Designing a nanobody against adenylate cyclase Cya3

The starting design is a nanobody that sits against a largely helical surface of adenylate cyclase Cya3 from Roseobacteraceae, using all three CDR loops and part of its framework. All structures and binding outcomes here are computer predictions, not measurements.

Target, possibly a single domain: MGWLEVYADRPAEAFGHFEHAMRLSPLDPMNFNNLVGMASAHQISGGYGASADLFLRALMERPSAFWIHRNLAPALLAAGRIDEAEVSKAALLKAYPDMTIRRYKEAMVFSPQALEGFSVYLRKLGIPEE

Starting binder: QVQLVESGGGLVQAGDSLRLSCAASGRTDSISLMGWFRQAPGKERERVASIFLSSGSTDYADSVKGRFTISRDNAKRTLYLQMNTLKPEDTAVYYCAALGSDLKLYWGQGTQVTVSS

Co-folded model of the target and the binder:
Amino acid sequence: MGWLEVYADRPAEAFGHFEHAMRLSPLDPMNFNNLVGMASAHQISGGYGASADLFLRALMERPSAFWIHRNLAPALLAAGRIDEAEVSKAALLKAYPDMTIRRYKEAMVFSPQALEGFSVYLRKLGIPEE
Amino acid sequence: QVQLVESGGGLVQAGDSLRLSCAASGRTDSISLMGWFRQAPGKERERVASIFLSSGSTDYADSVKGRFTISRDNAKRTLYLQMNTLKPEDTAVYYCAALGSDLKLYWGQGTQVTVSS
């Protein structure tokens, strides 16, 4: 559904599916997953401010979801929120001390084009290639 | 380094209104996102509303849309939740939450709202 469109680089279709799913099941525990999906769709489409905000709302809902920092850190930097991006990077490396760009791309299921776009900002944050 | 104190809870009848307040103190200039959560007895805590302090962008759970309004007074460092047309299912402990730029989550002590039918 919405996640399939994110993985296929079709964010406009994904937005409709996530919004519809949240409307139909407002108390559904999947609301966290829909927030992350919408944030990811914004990130692919270059809406870095909206993406970062949605990831922050998801993190407020589930603070132990440390894996969010893999996307939040680059989204914050791309949105020009440099100090927040550095804090998010620190949280990322605390949870995943061996993180590299290669491991990031291997762990994520986004398209190669989307992953390379995200990786530009991870490199700017100082995440090593290998 | 952020302290949150809620007030304004109470016992009301269905259809009534209440306004909750959350006073923030400490390092409040680093807060980016604030929100209201609630937890009914025997249920998991759920999001009610949230607001980004810089943009004013708001978000609401569908169960409260059109009835509840989140707002803030940055000069007084206070977050509000205006709750109109209250229903018995709104009965819960309401918590104020803040996410700092340090990505640390701060909680208030909670305030009880009870809506009788």

Numbering is sequential along each chain, not by an antibody scheme. Binder L33, F37, F52, L99 and L105 cover a patch around target L56 and M60, while binder L103 rests on target V87 and S88. Binder S50 hydrogen-bonds to target R57, and binder R47 forms a salt bridge with target E61. Each variant is compared with its parent, the best design so far. Mutations are always in the binder.

1. S50->D and S57->D replace two CDR2 serines, the first hydrogen-bonded to target R57 and the second grazing it. With these mutations, predicted affinity rises, and the variant becomes the parent. Both aspartates form salt bridges with target R57, and binder F37 gains contact with target E61. Charge pairing probably outweighs the cost of placing binder D57 near the like-charged target D53.

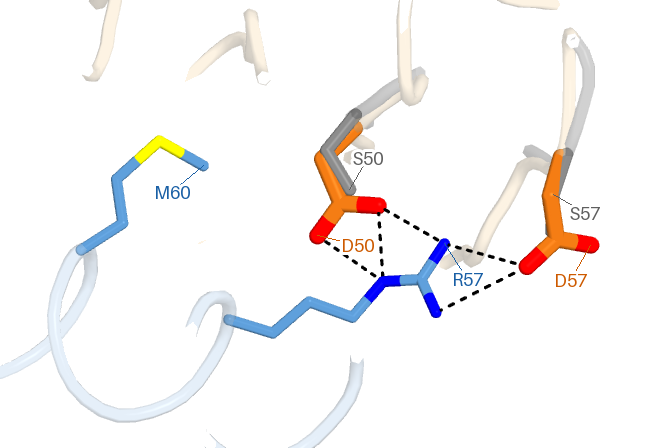
S50->D and S57->D beside target R57 and M60, with old side chains gray, new ones orange and target residues blue. In every panel, a dashed line is a polar contact in that particular model; the description keeps to bonds found in a majority of the models.

2. T58->S alters a residue that brushes target R57, and L99->R replaces a CDR3 leucine lying against target L56. The predicted outcome is a large loss of affinity, so the parent stays. No reliable pose emerges, though a charge on a hydrophobic patch is a plausible cause.

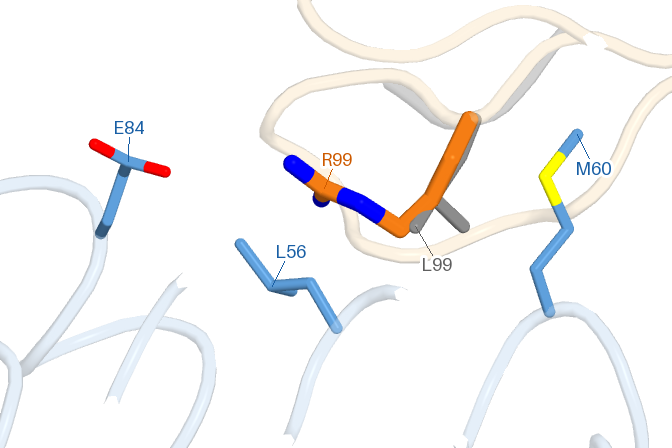
L99->R with target L56, M60 and E84.

3. L33->Q changes the CDR1 leucine spanning target L56, R57 and M60, and L99->Y changes another partner of target L56. Grafting both onto the parent greatly loosens its modelled grip, and they are dropped. The binder cannot be placed with confidence. Polar glutamine and bulky tyrosine may be poor substitutes for snugly fitting leucines.

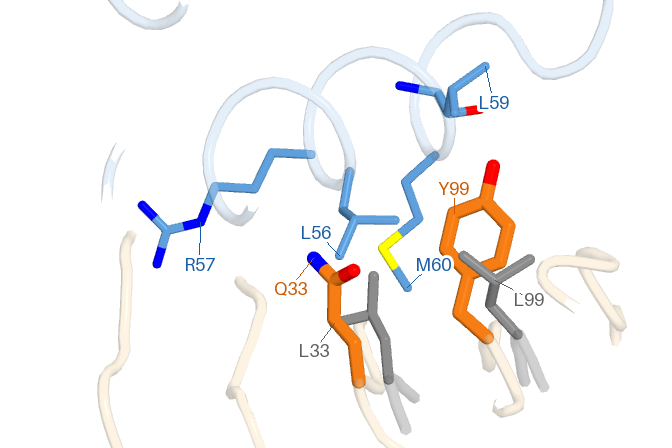
L33->Q and L99->Y with target L56, R57, L59 and M60.

4. F52->M removes a CDR2 ring lying across target D53, L56 and R57, while D57->A removes a salt bridge to target R57. This variant is predicted to bind far worse and is set aside. Methionine reaches only target D53, alanine hardly meets target R57, and binder D59 loses its contact with that arginine. Lost packing and lost charge pairing could both contribute.

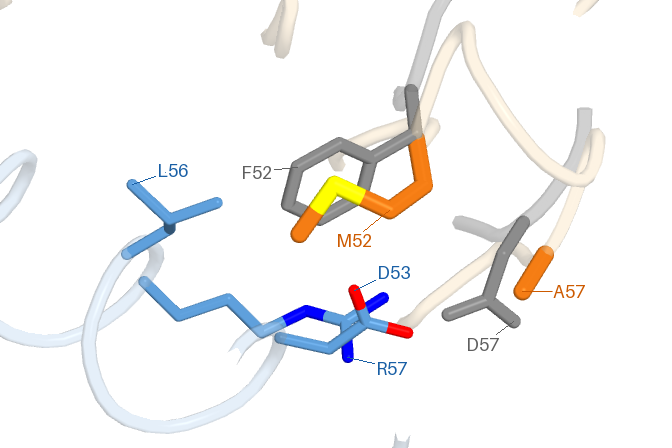
F52->M and D57->A with target D53, L56 and R57.

5. D50->F replaces a salt-bridge partner of target R57. In CDR3, S101->K changes a residue grazing target V87, and L105->T one resting on target M60 and P63. With all three, computed affinity falls, and the parent stands. In a shifted pose, phenylalanine meets target R57 and M60, lysine reaches target E84, and threonine keeps only target M60. New hydrogen bonds elsewhere apparently cannot repay the lost salt bridge and packing.

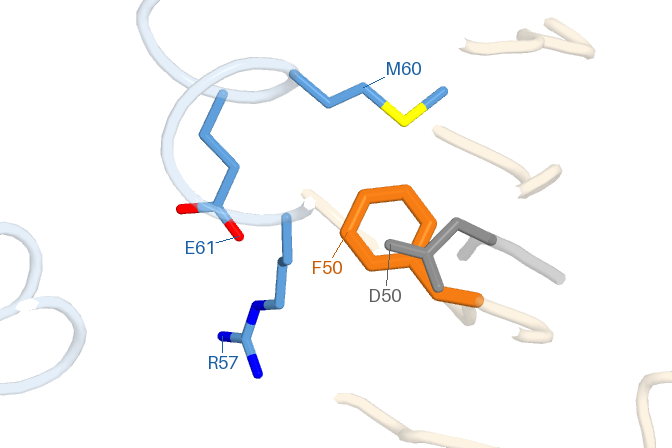
D50->F with target R57, M60 and E61.

6. D50->N neutralizes a partner of target R57, F52->R replaces the ring over target D53, L56 and R57, and D102->N alters a CDR3 residue skimming target V87. The prediction is a large loss of affinity, and none is kept. The pose is uncertain, but removing an acid and adding a base near target R57 may create repulsion.

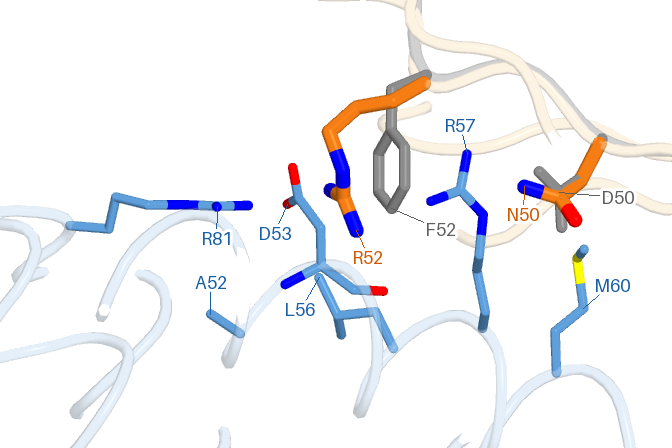
F52->R and D50->N, laid onto the parent's pose, with target D53, L56, R57 and M60.

7. S32->Q lengthens a CDR1 residue with no steady target contact, and S101->T enlarges one that grazes target V87. Adding the pair improves the predicted grip, making this the new parent. Glutamine hydrogen-bonds to target R81 and E84, and threonine leans on target E84. The gain likely comes from extending the interface onto this polar patch.

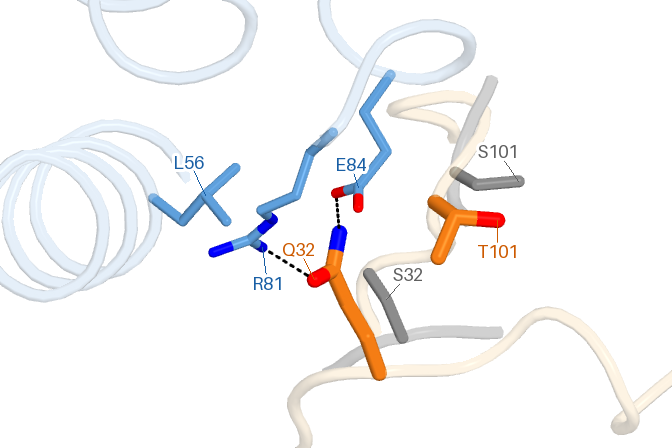
S32->Q and S101->T with target L56, R81 and E84.

8. Q32->R replaces the glutamine bonded to target R81 and E84, and T101->N the threonine against target E84. The variant is expected to bind worse and is not kept. Arginine forms a salt bridge with target E84 but loses the bond to target R81, and asparagine only brushes target E84 and V87. Glutamine, which both donates and accepts hydrogen bonds, may better suit this oppositely charged pair.

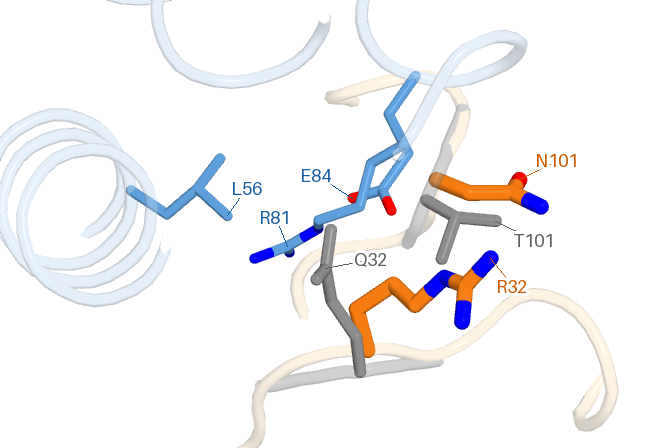
Q32->R and T101->N with target L56, R81 and E84.

9. D29->F in CDR1 and G100->T in CDR3 change residues without steady target contacts, while D102->R changes one skimming target V87. With these three, predicted affinity rises, and all pass into the new parent. Arginine settles against target V87, presumably through its aliphatic stem, while the other two still make no steady contact. The contacts explain little here; loop shape or overall charge may matter.

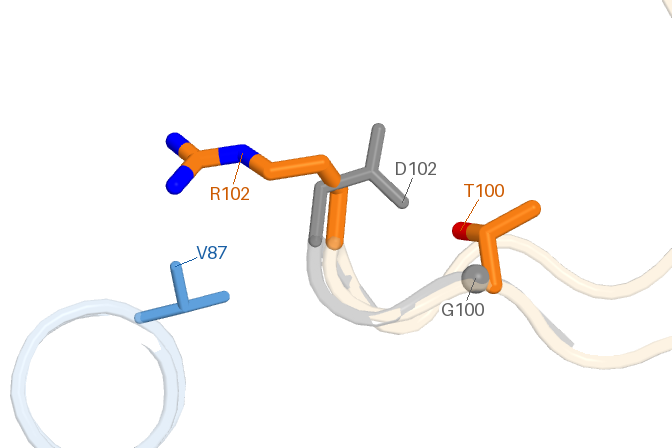
D102->R and G100->T with target V87.

10. R102->P replaces the arginine on target V87, and L103->N the CDR3 leucine on target V87 and S88. The computed outcome is a large loss of affinity, so the parent remains. The pose shifts, leaving proline with only glancing contacts, while asparagine meets target L59 and F66 and hydrogen-bonds to the backbone of target P63. A constrained backbone and a lost hydrophobic anchor may together unseat the loop.

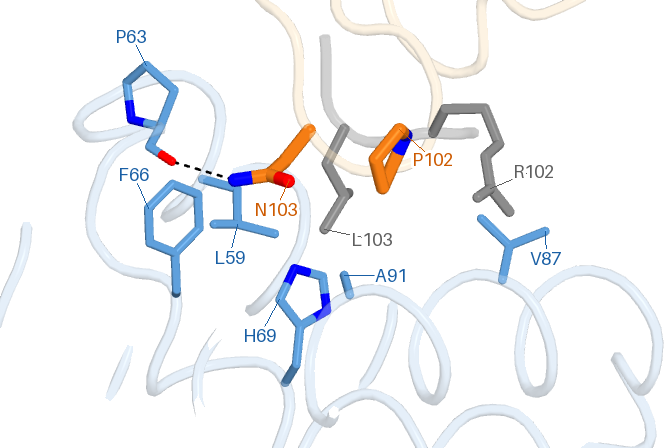
L103->N and R102->P, with the parent laid onto the variant's pose, near target L59, P63, F66 and V87.

11. D59->Y changes a CDR2 residue lying against target R57, and L103->F enlarges the leucine on target V87 and S88. Grafting them in leaves the modelled grip about the same, and the parent is retained. Phenylalanine adds contacts with target L56, H69 and L72, but tyrosine scarcely reaches target R57, and binder Q32 loses its hydrogen bonds. Gains and losses seem to cancel.

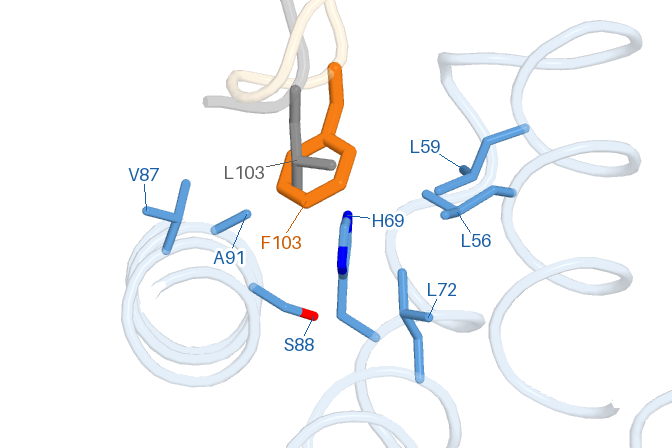
L103->F with target L56, H69, L72, V87 and S88.

12. F52->Y adds a hydroxyl to the ring on target D53, L56 and R57, and L99->V shortens a leucine now touching target L56 and M60. The variant is predicted to bind far worse and is discarded. Tyrosine gains a hydrogen bond to the backbone of target D53, but both new residues lose target L56. That lost packing may explain why such conservative mutations cost so much.

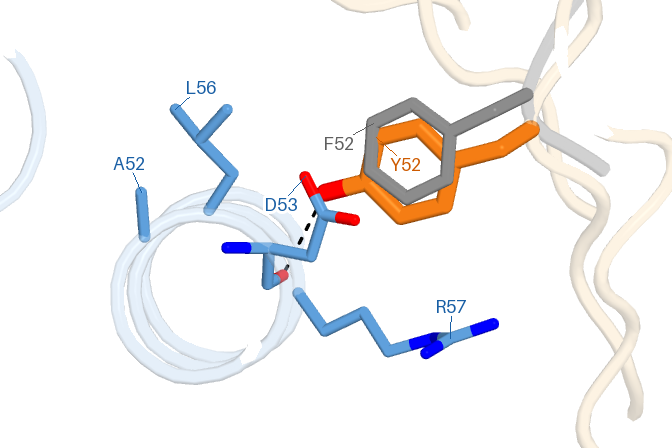
F52->Y with target A52, D53, L56 and R57.

13. L33->F puts a ring where leucine touches target L56, R57 and M60, and L103->Y puts another at target V87 and S88. With both, computed affinity falls sharply, and the parent stays. There is no dependable pose to inspect, so crowding by the larger side chains is only a guess.

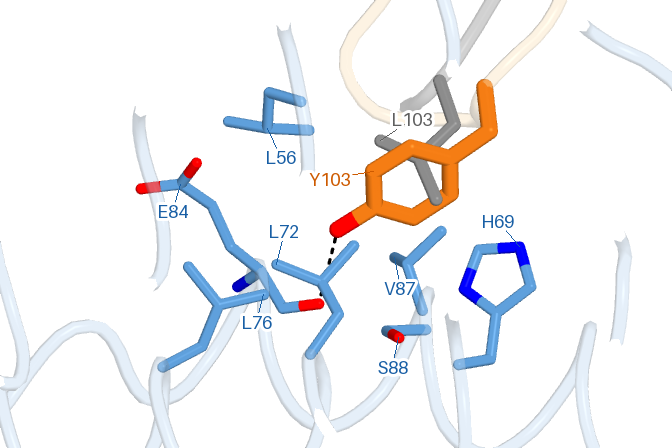
L103->Y with target H69, L72, V87 and S88.

14. D57->S removes a salt bridge to target R57, R102->E reverses the charge beside target V87, and L105->V trims the leucine on target M60 and P63. The predicted outcome is little change in affinity, and the parent is kept. Valine preserves both contacts, while serine and glutamate only graze the target. Several contacts elsewhere lapse, including binder R47's salt bridge, though new packing of binder A97 on target M60 may partly compensate.

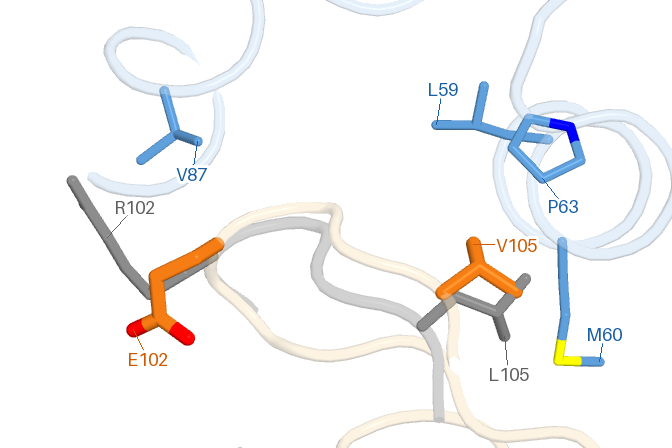
L105->V and R102->E with target L59, M60, P63 and V87.

15. L33->I and F52->I change two residues covering target L56 and R57, and L103->Y changes the leucine on target V87 and S88. Together they greatly loosen the predicted grip and are dropped. In a shifted pose, tyrosine makes broad contact, but neither isoleucine reaches target L56, and binder Q32 loses its hydrogen bonds. Extra contact nearby apparently cannot replace the central packing.

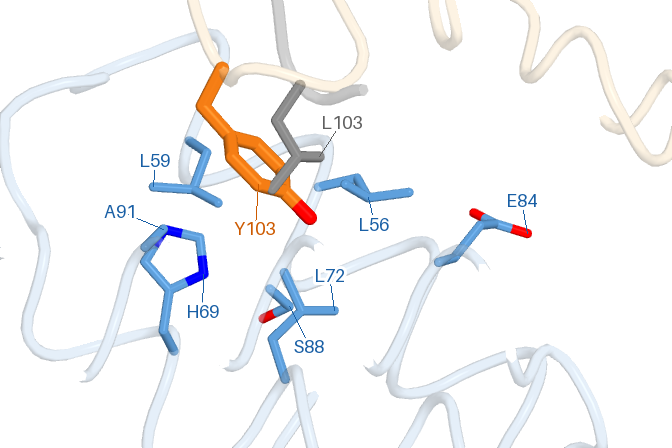
L103->Y with target L59, H69, L72, S88 and A91.

The best design overall is variant 9, which has a confidently modelled interface and is predicted to bind far better than the start. It carries D29->F, S32->Q, S50->D, S57->D, G100->T, S101->T and D102->R.

Final binder: QVQLVESGGGLVQAGDSLRLSCAASGRTFSIQLMGWFRQAPGKERERVADIFLSSGDTDYADSVKGRFTISRDNAKRTLYLQMNTLKPEDTAVYYCAALTTRLKLYWGQGTQVTVSS

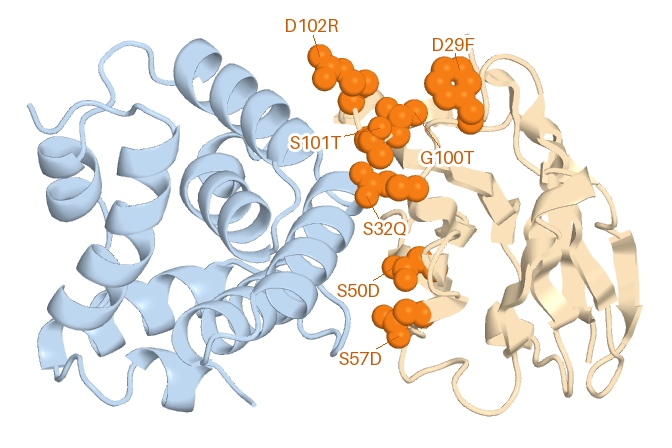
The whole final complex, with the target pale blue, the binder pale orange and side chains that differ from the start as orange spheres.

The predictions favor a closely fitted hydrophobic center, with binder L33, F52 and L99 covering the patch around target L56 and M60. Every variant that alters one of these is predicted to bind far worse, although none changes it alone. Beside them, nonpolar side chains are favored at binder 103 and 105: leucine at both, with phenylalanine at 103 or valine at 105 tolerated in the combinations tried.

Around that center, the predictions favor acids facing target R57, with aspartate at binder 50 and, apparently less critically, at 57. They also favor binder Q32 and T101 at the patch formed by target R81 and E84, while binder 102 accepts either charge. They argue against charged or polar replacements in the center, against removing the acid at binder 50, and against reshaping side chains so that target L56 is left poorly covered.